The target is the UPF0122 protein DCP51_01130 from Bacillota.

Target sequence: MDDKRAVICKLIDFYAGVLSTRQREVLELYYYEDFSLAEIAENLGITRQGVRDNIKHGEEALFDFEDKLGLIKKNVFISETAHRIIELTDNEKIKELASEIIVSCS

Starting minibinder sequence: SLAELNEKLAKLVRQSSATPEGQEVLRVFRRMRREAKGPLTVEQLEAFYAKYREVLGKDFGYVLEHYKRQ

The predicted pose of the binder on its target:
Amino acid sequence: MDDKRAVICKLIDFYAGVLSTRQREVLELYYYEDFSLAEIAENLGITRQGVRDNIKHGEEALFDFEDKLGLIKKNVFISETAHRIIELTDNEKIKELASEIIVSCS
Amino acid sequence: SLAELNEKLAKLVRQSSATPEGQEVLRVFRRMRREAKGPLTVEQLEAFYAKYREVLGKDFGYVLEHYKRQ
Repeated sequence: MDDKRAVICKLIDFYAGVLSTRQREVLELYYYEDFSLAEIAENLGITRQGVRDNIKHGEEALFDFEDKLGLIKKNVFISETAHRIIELTDNEKIKELASEIIVSCS
Repeated sequence: SLAELNEKLAKLVRQSSATPEGQEVLRVFRRMRREAKGPLTVEQLEAFYAKYREVLGKDFGYVLEHYKRQ
């Protein structure tokens, strides 16, 4: 279960802007803040079934965007490569540039 | 901005949460954020990192140091 939560959080991190406002609100409360379905329903003034529907459709959209765009996959490659650069050199200016790349991927 | 720093660091805490240790660290972070009712200060984030750096990893440190140099 922990692996799924981490995956979905990462998808939200990259793709929340392409979700409807309601989908984003529900997913962030559920995955970022760990609210229960009942707490979300109360917080947003909607039904628990409405919460479930927004989670389902929001998750589907998130996976579809990553399948088509691969932004997370690219981000991981860039960040991993920057970490390898830091490990391969003692040059402080090169390490600083690589750390800036890592920060931009974060 | 402090709000942007908090968002970047929140992402890193969530990314570190796949293990039981990471889940505990995430629970602590969430509690700190709820109690503060807003962005954590640099001082609070530094203290958090110092306590949990083994779980959080180097990237948290890189982000925090980058912000402090701005």

All the structures and binding outcomes here are computed predictions, not measurements.

## D59N

Q: The starting design is our baseline. On its helix 4, D59 hydrogen-bonds to target H83 and rests against target I102. What happens when D59N removes the charge but keeps the shape?

A: The mutant is predicted to bind worse, and the baseline stays. It cannot be placed reliably on the target, so we can only infer that the carboxylate offers something an amide lacks.

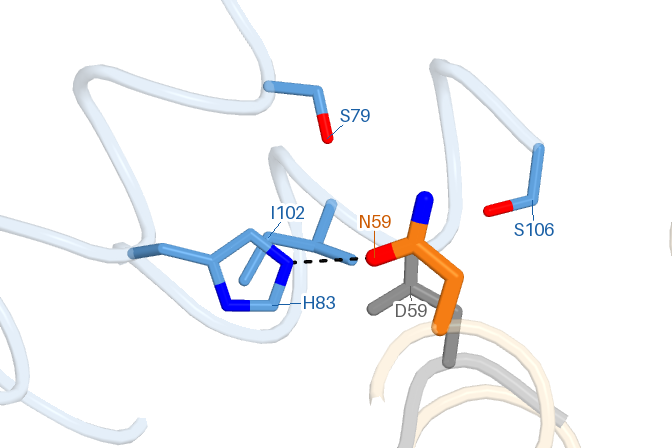
D59N beside target S79, H83, I102 and S106, with the old side chain in gray, the new one in orange and target residues in blue. Dashes in these pictures mark polar contacts in a single prediction; a bond that most other predictions lack is treated as absent in the text.

## K8Y

Q: Binder K8, on helix 1, hydrogen-bonds to the target backbone at V103 and S106. How does an aromatic ring fare here, in K8Y?

A: It scores far below the baseline and is dropped. No dependable bound arrangement emerges. Lysine's flexible chain and charged tip suit backbone carbonyls, and a rigid tyrosine probably cannot reach them in the same way.

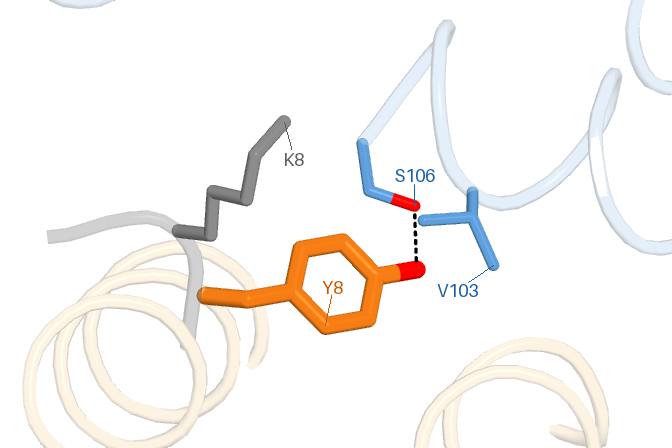
K8Y with target V103 and S106.

## Y62H

Q: Binder Y62, on helix 4, lies against target I86, S99 and I102. What does the smaller, more polar ring of Y62H do?

A: The ranking hardly moves, so Y62 stays. Histidine loses I86 but still touches I102 and S99, hydrogen-bonding to the latter. Elsewhere, binder Q15, K58 and D59 gain contacts with target D13, H83 and S79, respectively, while binder K8 lets go of target V103 and binder L12 of target S106. Gains and losses may roughly cancel.

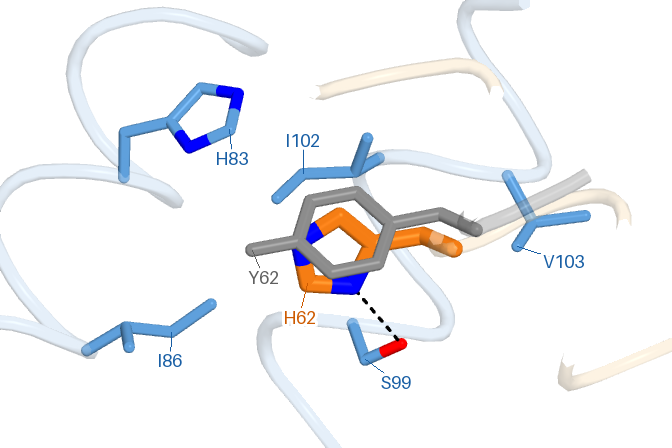
Y62H among target H83, I86, S99, I102 and V103.

## D59Q

Q: Return to binder D59 and its contacts with target H83 and I102. What should we expect from D59Q, a longer, neutral side chain?

A: This mutant ranks far worse than the baseline and is set aside. Its placement is too uncertain to read contacts from. Since it falls further than D59N, extra length may compound the loss of charge.

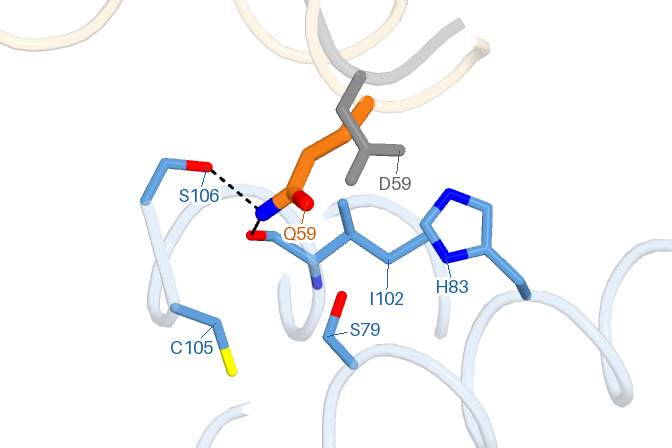
D59Q near target S79, H83, I102, C105 and S106.

## R14S

Q: On binder helix 1, R14 forms a salt bridge with target D13 and leans on target C9 and Y32. What follows when R14S puts a small polar residue there?

A: Predicted binding is far worse, so R14 remains. The mutant has no trustworthy position on the target. Serine presumably replaces neither the charge that pairs with D13 nor the long chain that covers C9 and Y32.

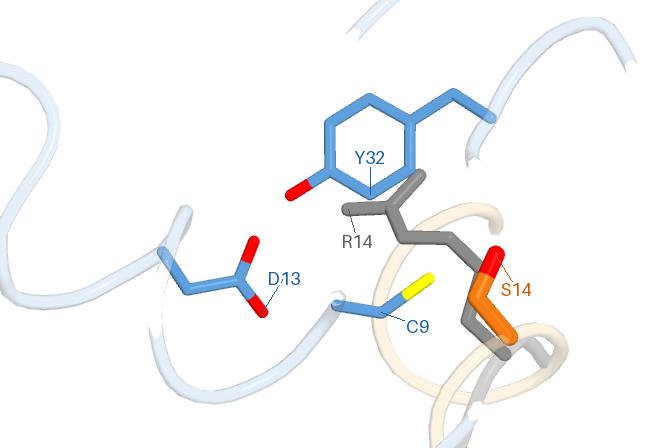
R14S with target C9, D13 and Y32.

## Y62L

Q: Binder Y62 meets target I86, S99 and I102 with an aromatic side chain. What if Y62L makes it aliphatic?

A: The mutant scores about level with the baseline and is not adopted. Leucine touches only I102, which binder D59 now stops touching. Aromaticity seems optional if the side chain can still cover some of this largely nonpolar patch.

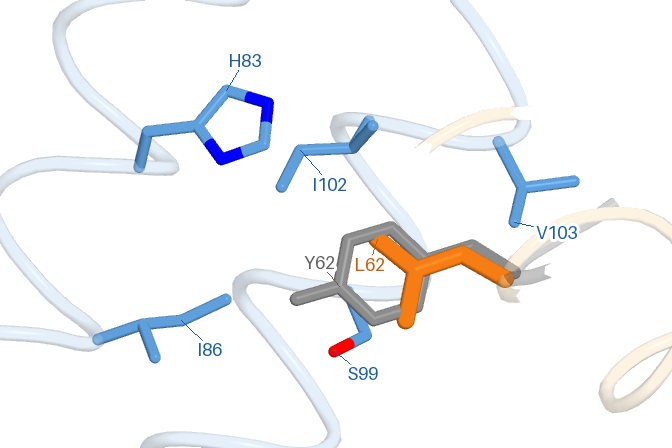
Y62L among target H83, I86, S99, I102 and V103.

## R34Y

Q: Binder R34, on helix 2, hydrogen-bonds to the backbone of target E33. Where does R34Y rank?

A: About where the baseline does, and we keep R34. Tyrosine makes no lasting contact with the target, which suggests that the original hydrogen bond contributes little.

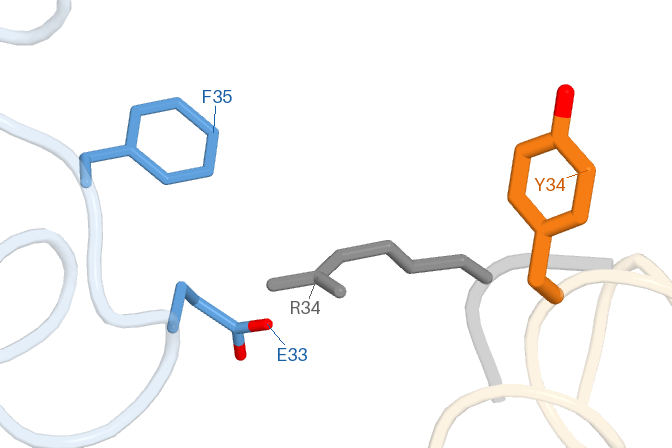
R34Y beside target E33 and F35.

## Y62N

Q: Consider binder Y62 again, against target I86, S99 and I102. How does a short amide do, in Y62N?

A: It is predicted to bind far worse, leaving the baseline unchanged. There is no reliable complex to inspect. Tyrosine, histidine and leucine each offer a ring or a hydrocarbon surface, whereas asparagine is probably too small and polar to cover I102.

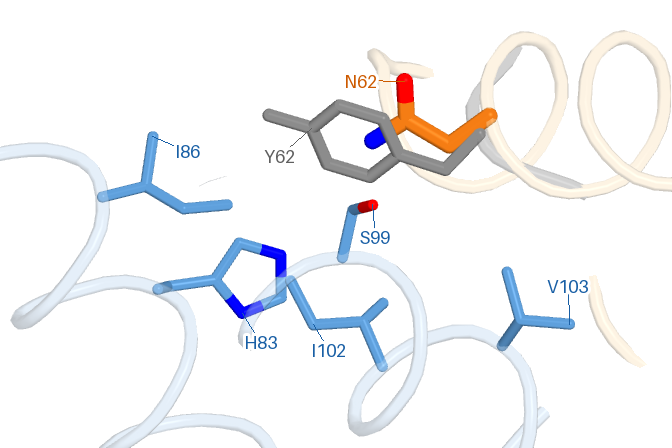
Y62N laid onto the baseline's pose, with target H83, I86, S99, I102 and V103.

## Q23H

Q: Binder Q23, on helix 2, touches target D2. What comes of the swap Q23H?

A: The two designs rank much alike, so Q23 stays. Histidine leaves D2 and only grazes target D34. The D2 contact therefore looks dispensable.

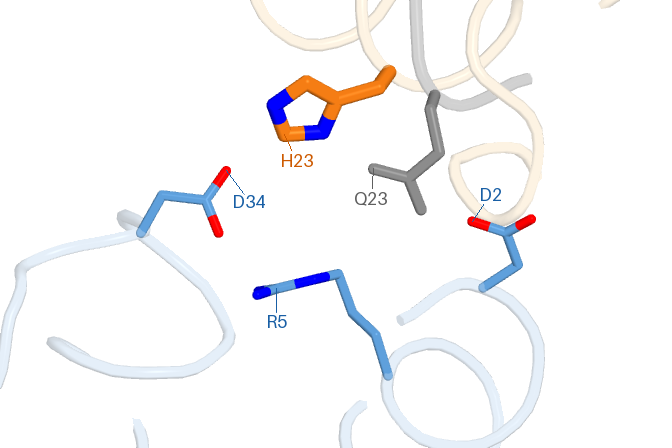
Q23H near target D2, R5 and D34.

## V63A

Q: Binder V63, on helix 4, sits against target V103. What happens when V63A trims it to a methyl group?

A: Predicted binding is essentially unchanged, and V63 is retained. Alanine still reaches V103, so a small side chain appears sufficient. Binder K8 and Q15 gain hydrogen bonds to target S106 and D13, respectively, while binder L12 loses touch with S106.

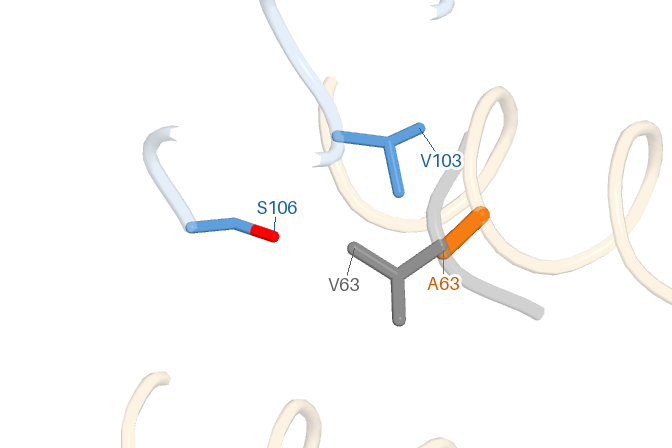
V63A with target V103 and S106.

## E21A

Q: Binder E21, on helix 2, has no persistent contact with the target. Does removing its charge with E21A matter?

A: The mutant scores about the same as the baseline, which stands. Alanine does not engage the target either, and the position is probably too remote to matter much.

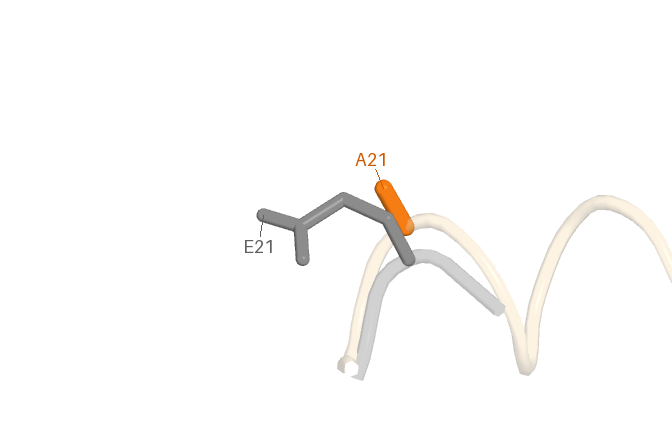
E21A, with no target residue near enough to draw.

## K11M

Q: On binder helix 1, K11 lies against target D13. What does K11M, similar in length but uncharged, do?

A: It ranks worse and is not kept. Methionine still touches D13, but binder K8 loses its hydrogen bonds to the backbone of target V103 and S106, and binder L12 parts from S106. A positive charge near the acidic D13 may help hold helix 1 in position.

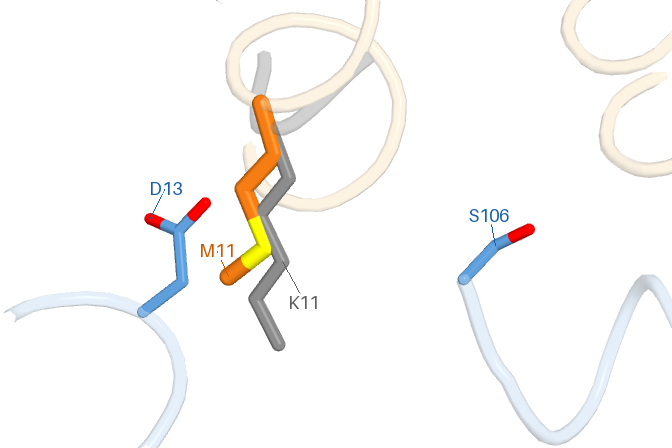
K11M with target D13 and S106.

## K51R

Q: Binder K51, on helix 3, makes no sustained target contact. What about K51R, which preserves the charge?

A: There is no real change in rank, so K51 stays. Arginine also remains off the target. Binder Q15, D59 and Y62 gain contacts with target D13, S79 and H83, respectively, while binder K8 loses target V103 and binder L12 loses target S106. These contacts can apparently shift with little consequence.

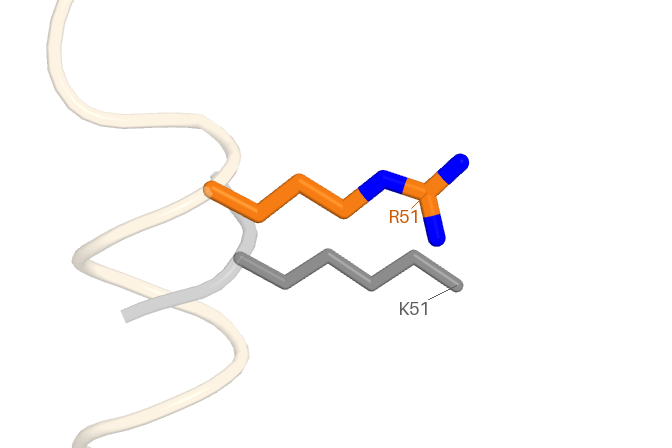
K51R, with no target residue close enough to show.

## Q23E

Q: Binder Q23 rests on the acidic target residue D2. What happens when Q23E brings in a negative charge?

A: The mutant is predicted to bind about as well as the baseline, and is not taken forward. Glutamate touches target M1 instead. The end of the target chain may leave enough room to avoid repulsion.

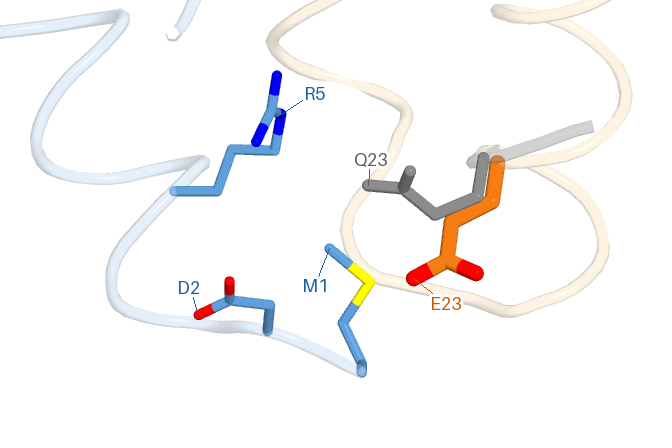
Q23E near target M1, D2 and R5.

## V63W

Q: Binder V63 contacts the nonpolar target V103. How does a much larger hydrophobic side chain fare, in V63W?

A: It scores far below the baseline, so valine stays. No convincing bound structure is predicted. With alanine and valine both tolerated, the likely explanation is that tryptophan does not fit between the helices.

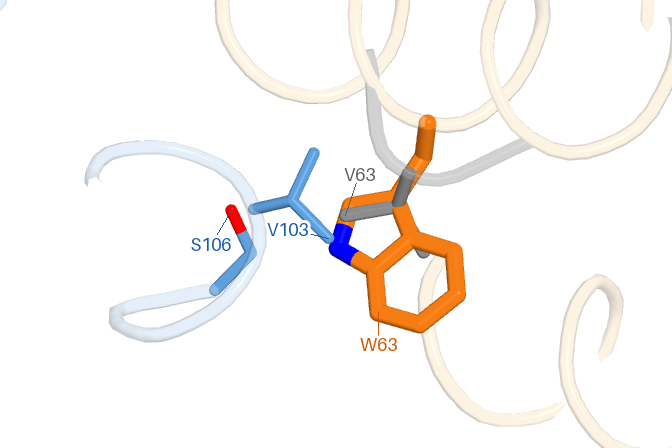
V63W beside target V103 and S106.

## R33K

Q: Binder R33, on helix 2, holds no stable contact with the target. What do we expect from the conservative swap R33K?

A: It ranks better and becomes the baseline. Lysine has no regular target partner either. Binder Q15 and D59 gain hydrogen bonds to target D13 and S79, respectively, while binder L12 leaves target S106 and binder R69 loses its salt bridge to target E96. The same gains appear with Y62H and K51R without benefit, so the contacts do not explain this result.

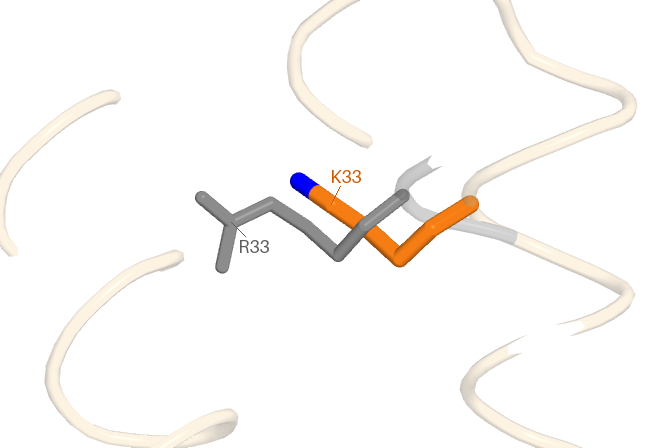
R33K, with no target residue within drawing distance.

## Q15A

Q: In the baseline carrying R33K, Q15 on helix 1 touches target K10 and hydrogen-bonds to target D13. What does removing its amide with Q15A do?

A: The mutant is predicted to bind better, and Q15A is carried forward. Alanine merely brushes K10. Binder L12 regains target S106 and binder R69 its salt bridge to target E96, while binder D59 loses its bond to target S79. Perhaps glutamine's hydrogen bond does not repay the cost of confining a flexible polar side chain.

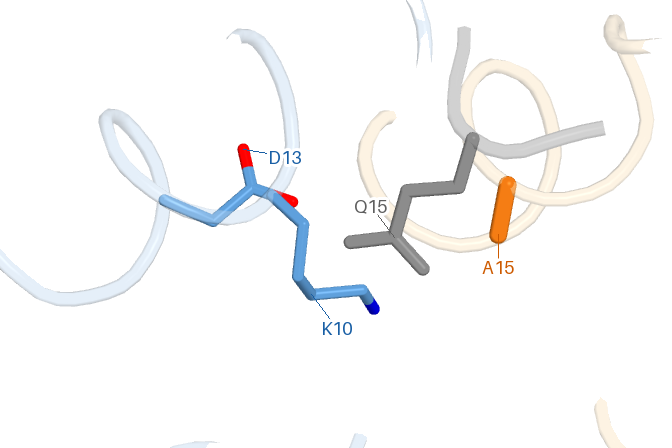
Q15A with target K10 and D13.

## L12A

Q: The baseline now carries Q15A/R33K, and its L12, on helix 1, leans on target S106. What if L12A shortens that side chain?

A: It scores above the baseline and takes its place. Alanine makes no lasting target contact, and the other contacts hold, so they offer no clear explanation. Leucine's contact comes and goes in earlier mutants, and less bulk may let helix 1 settle more comfortably.

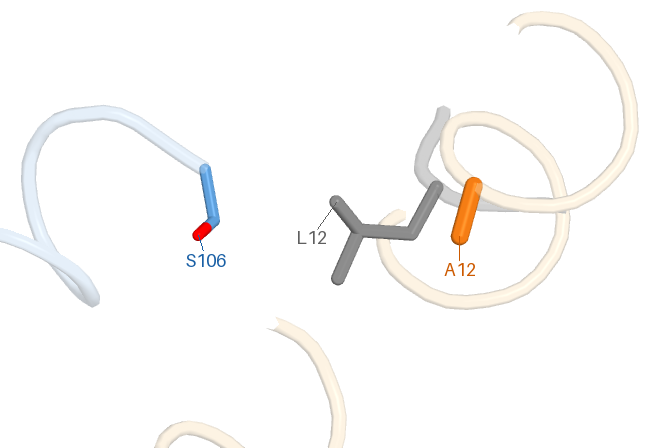
L12A beside target S106.

## D59N in a new background

Q: With L12A/Q15A/R33K in place, binder D59 still hydrogen-bonds to target H83 and touches target I102. How does D59N fare now?

A: It ranks worse again, and aspartate stays. Asparagine keeps those contacts and adds a hydrogen bond to target S79, while binder R30 picks up target E33. However, binder K8 loses its hold on the backbone of target V103 and S106. The charge at binder position 59 may help seat the whole binder, beyond its local hydrogen bonding.

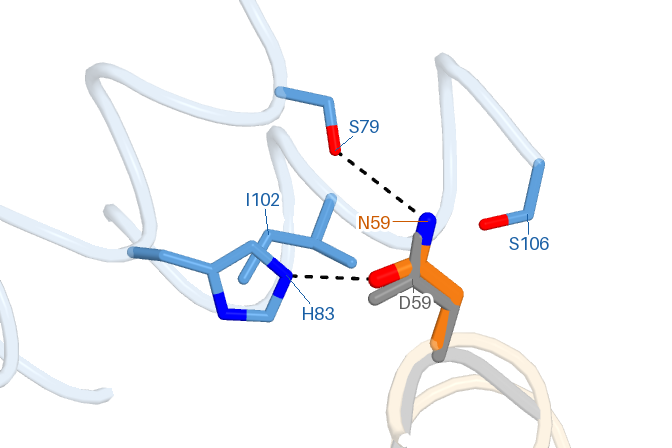
D59N with target S79, H83, I102 and S106.

## What the target wants

The best design overall carries L12A/Q15A/R33K and is predicted to bind far better than the start, with a confidently modelled interface.

Final sequence: SLAELNEKLAKAVRASSATPEGQEVLRVFRRMKREAKGPLTVEQLEAFYAKYREVLGKDFGYVLEHYKRQ

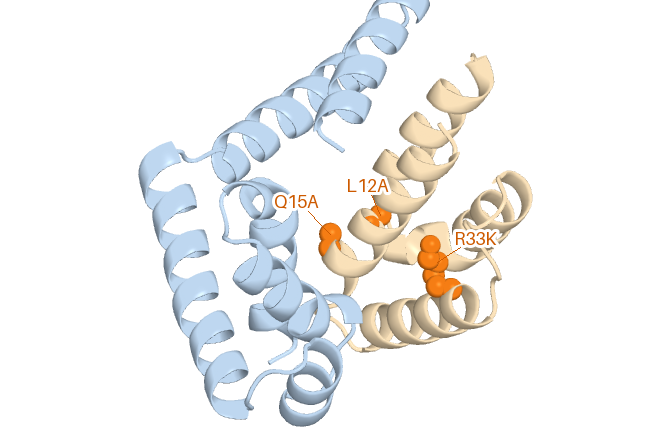
The whole final complex, with the target in pale blue, the binder in pale orange and side chains that differ from the start as orange spheres.

On binder helix 1, the predictions favor long, positive side chains: K8 for the target backbone at V103 and S106, K11 beside target D13, and R14 pairing with D13 while covering target C9 and Y32. At the neighboring binder positions 12 and 15, they favor alanine over the larger starting residues, even though those touch the target more.

On binder helix 4, they favor aspartate at 59, facing target H83 and I102, a ring or leucine at 62 against I102, and a small nonpolar residue at 63 against target V103.

On binder helix 2, lysine is favored over arginine at 33 for reasons that remain unclear. Binder positions 21, 23 and 34, like 51 on helix 3, are indifferent to the swaps tried. Binder R30 forms a salt bridge with target D34, and binder H66 and R69 touch target V103 and E96, respectively, but their importance is untested.

In the binder, the predictions argue against tyrosine at 8, methionine at 11, serine at 14, either amide at 59, asparagine at 62 and tryptophan at 63. They favor keeping the charged anchors and the modest nonpolar contacts, with small side chains beside the anchors of helix 1.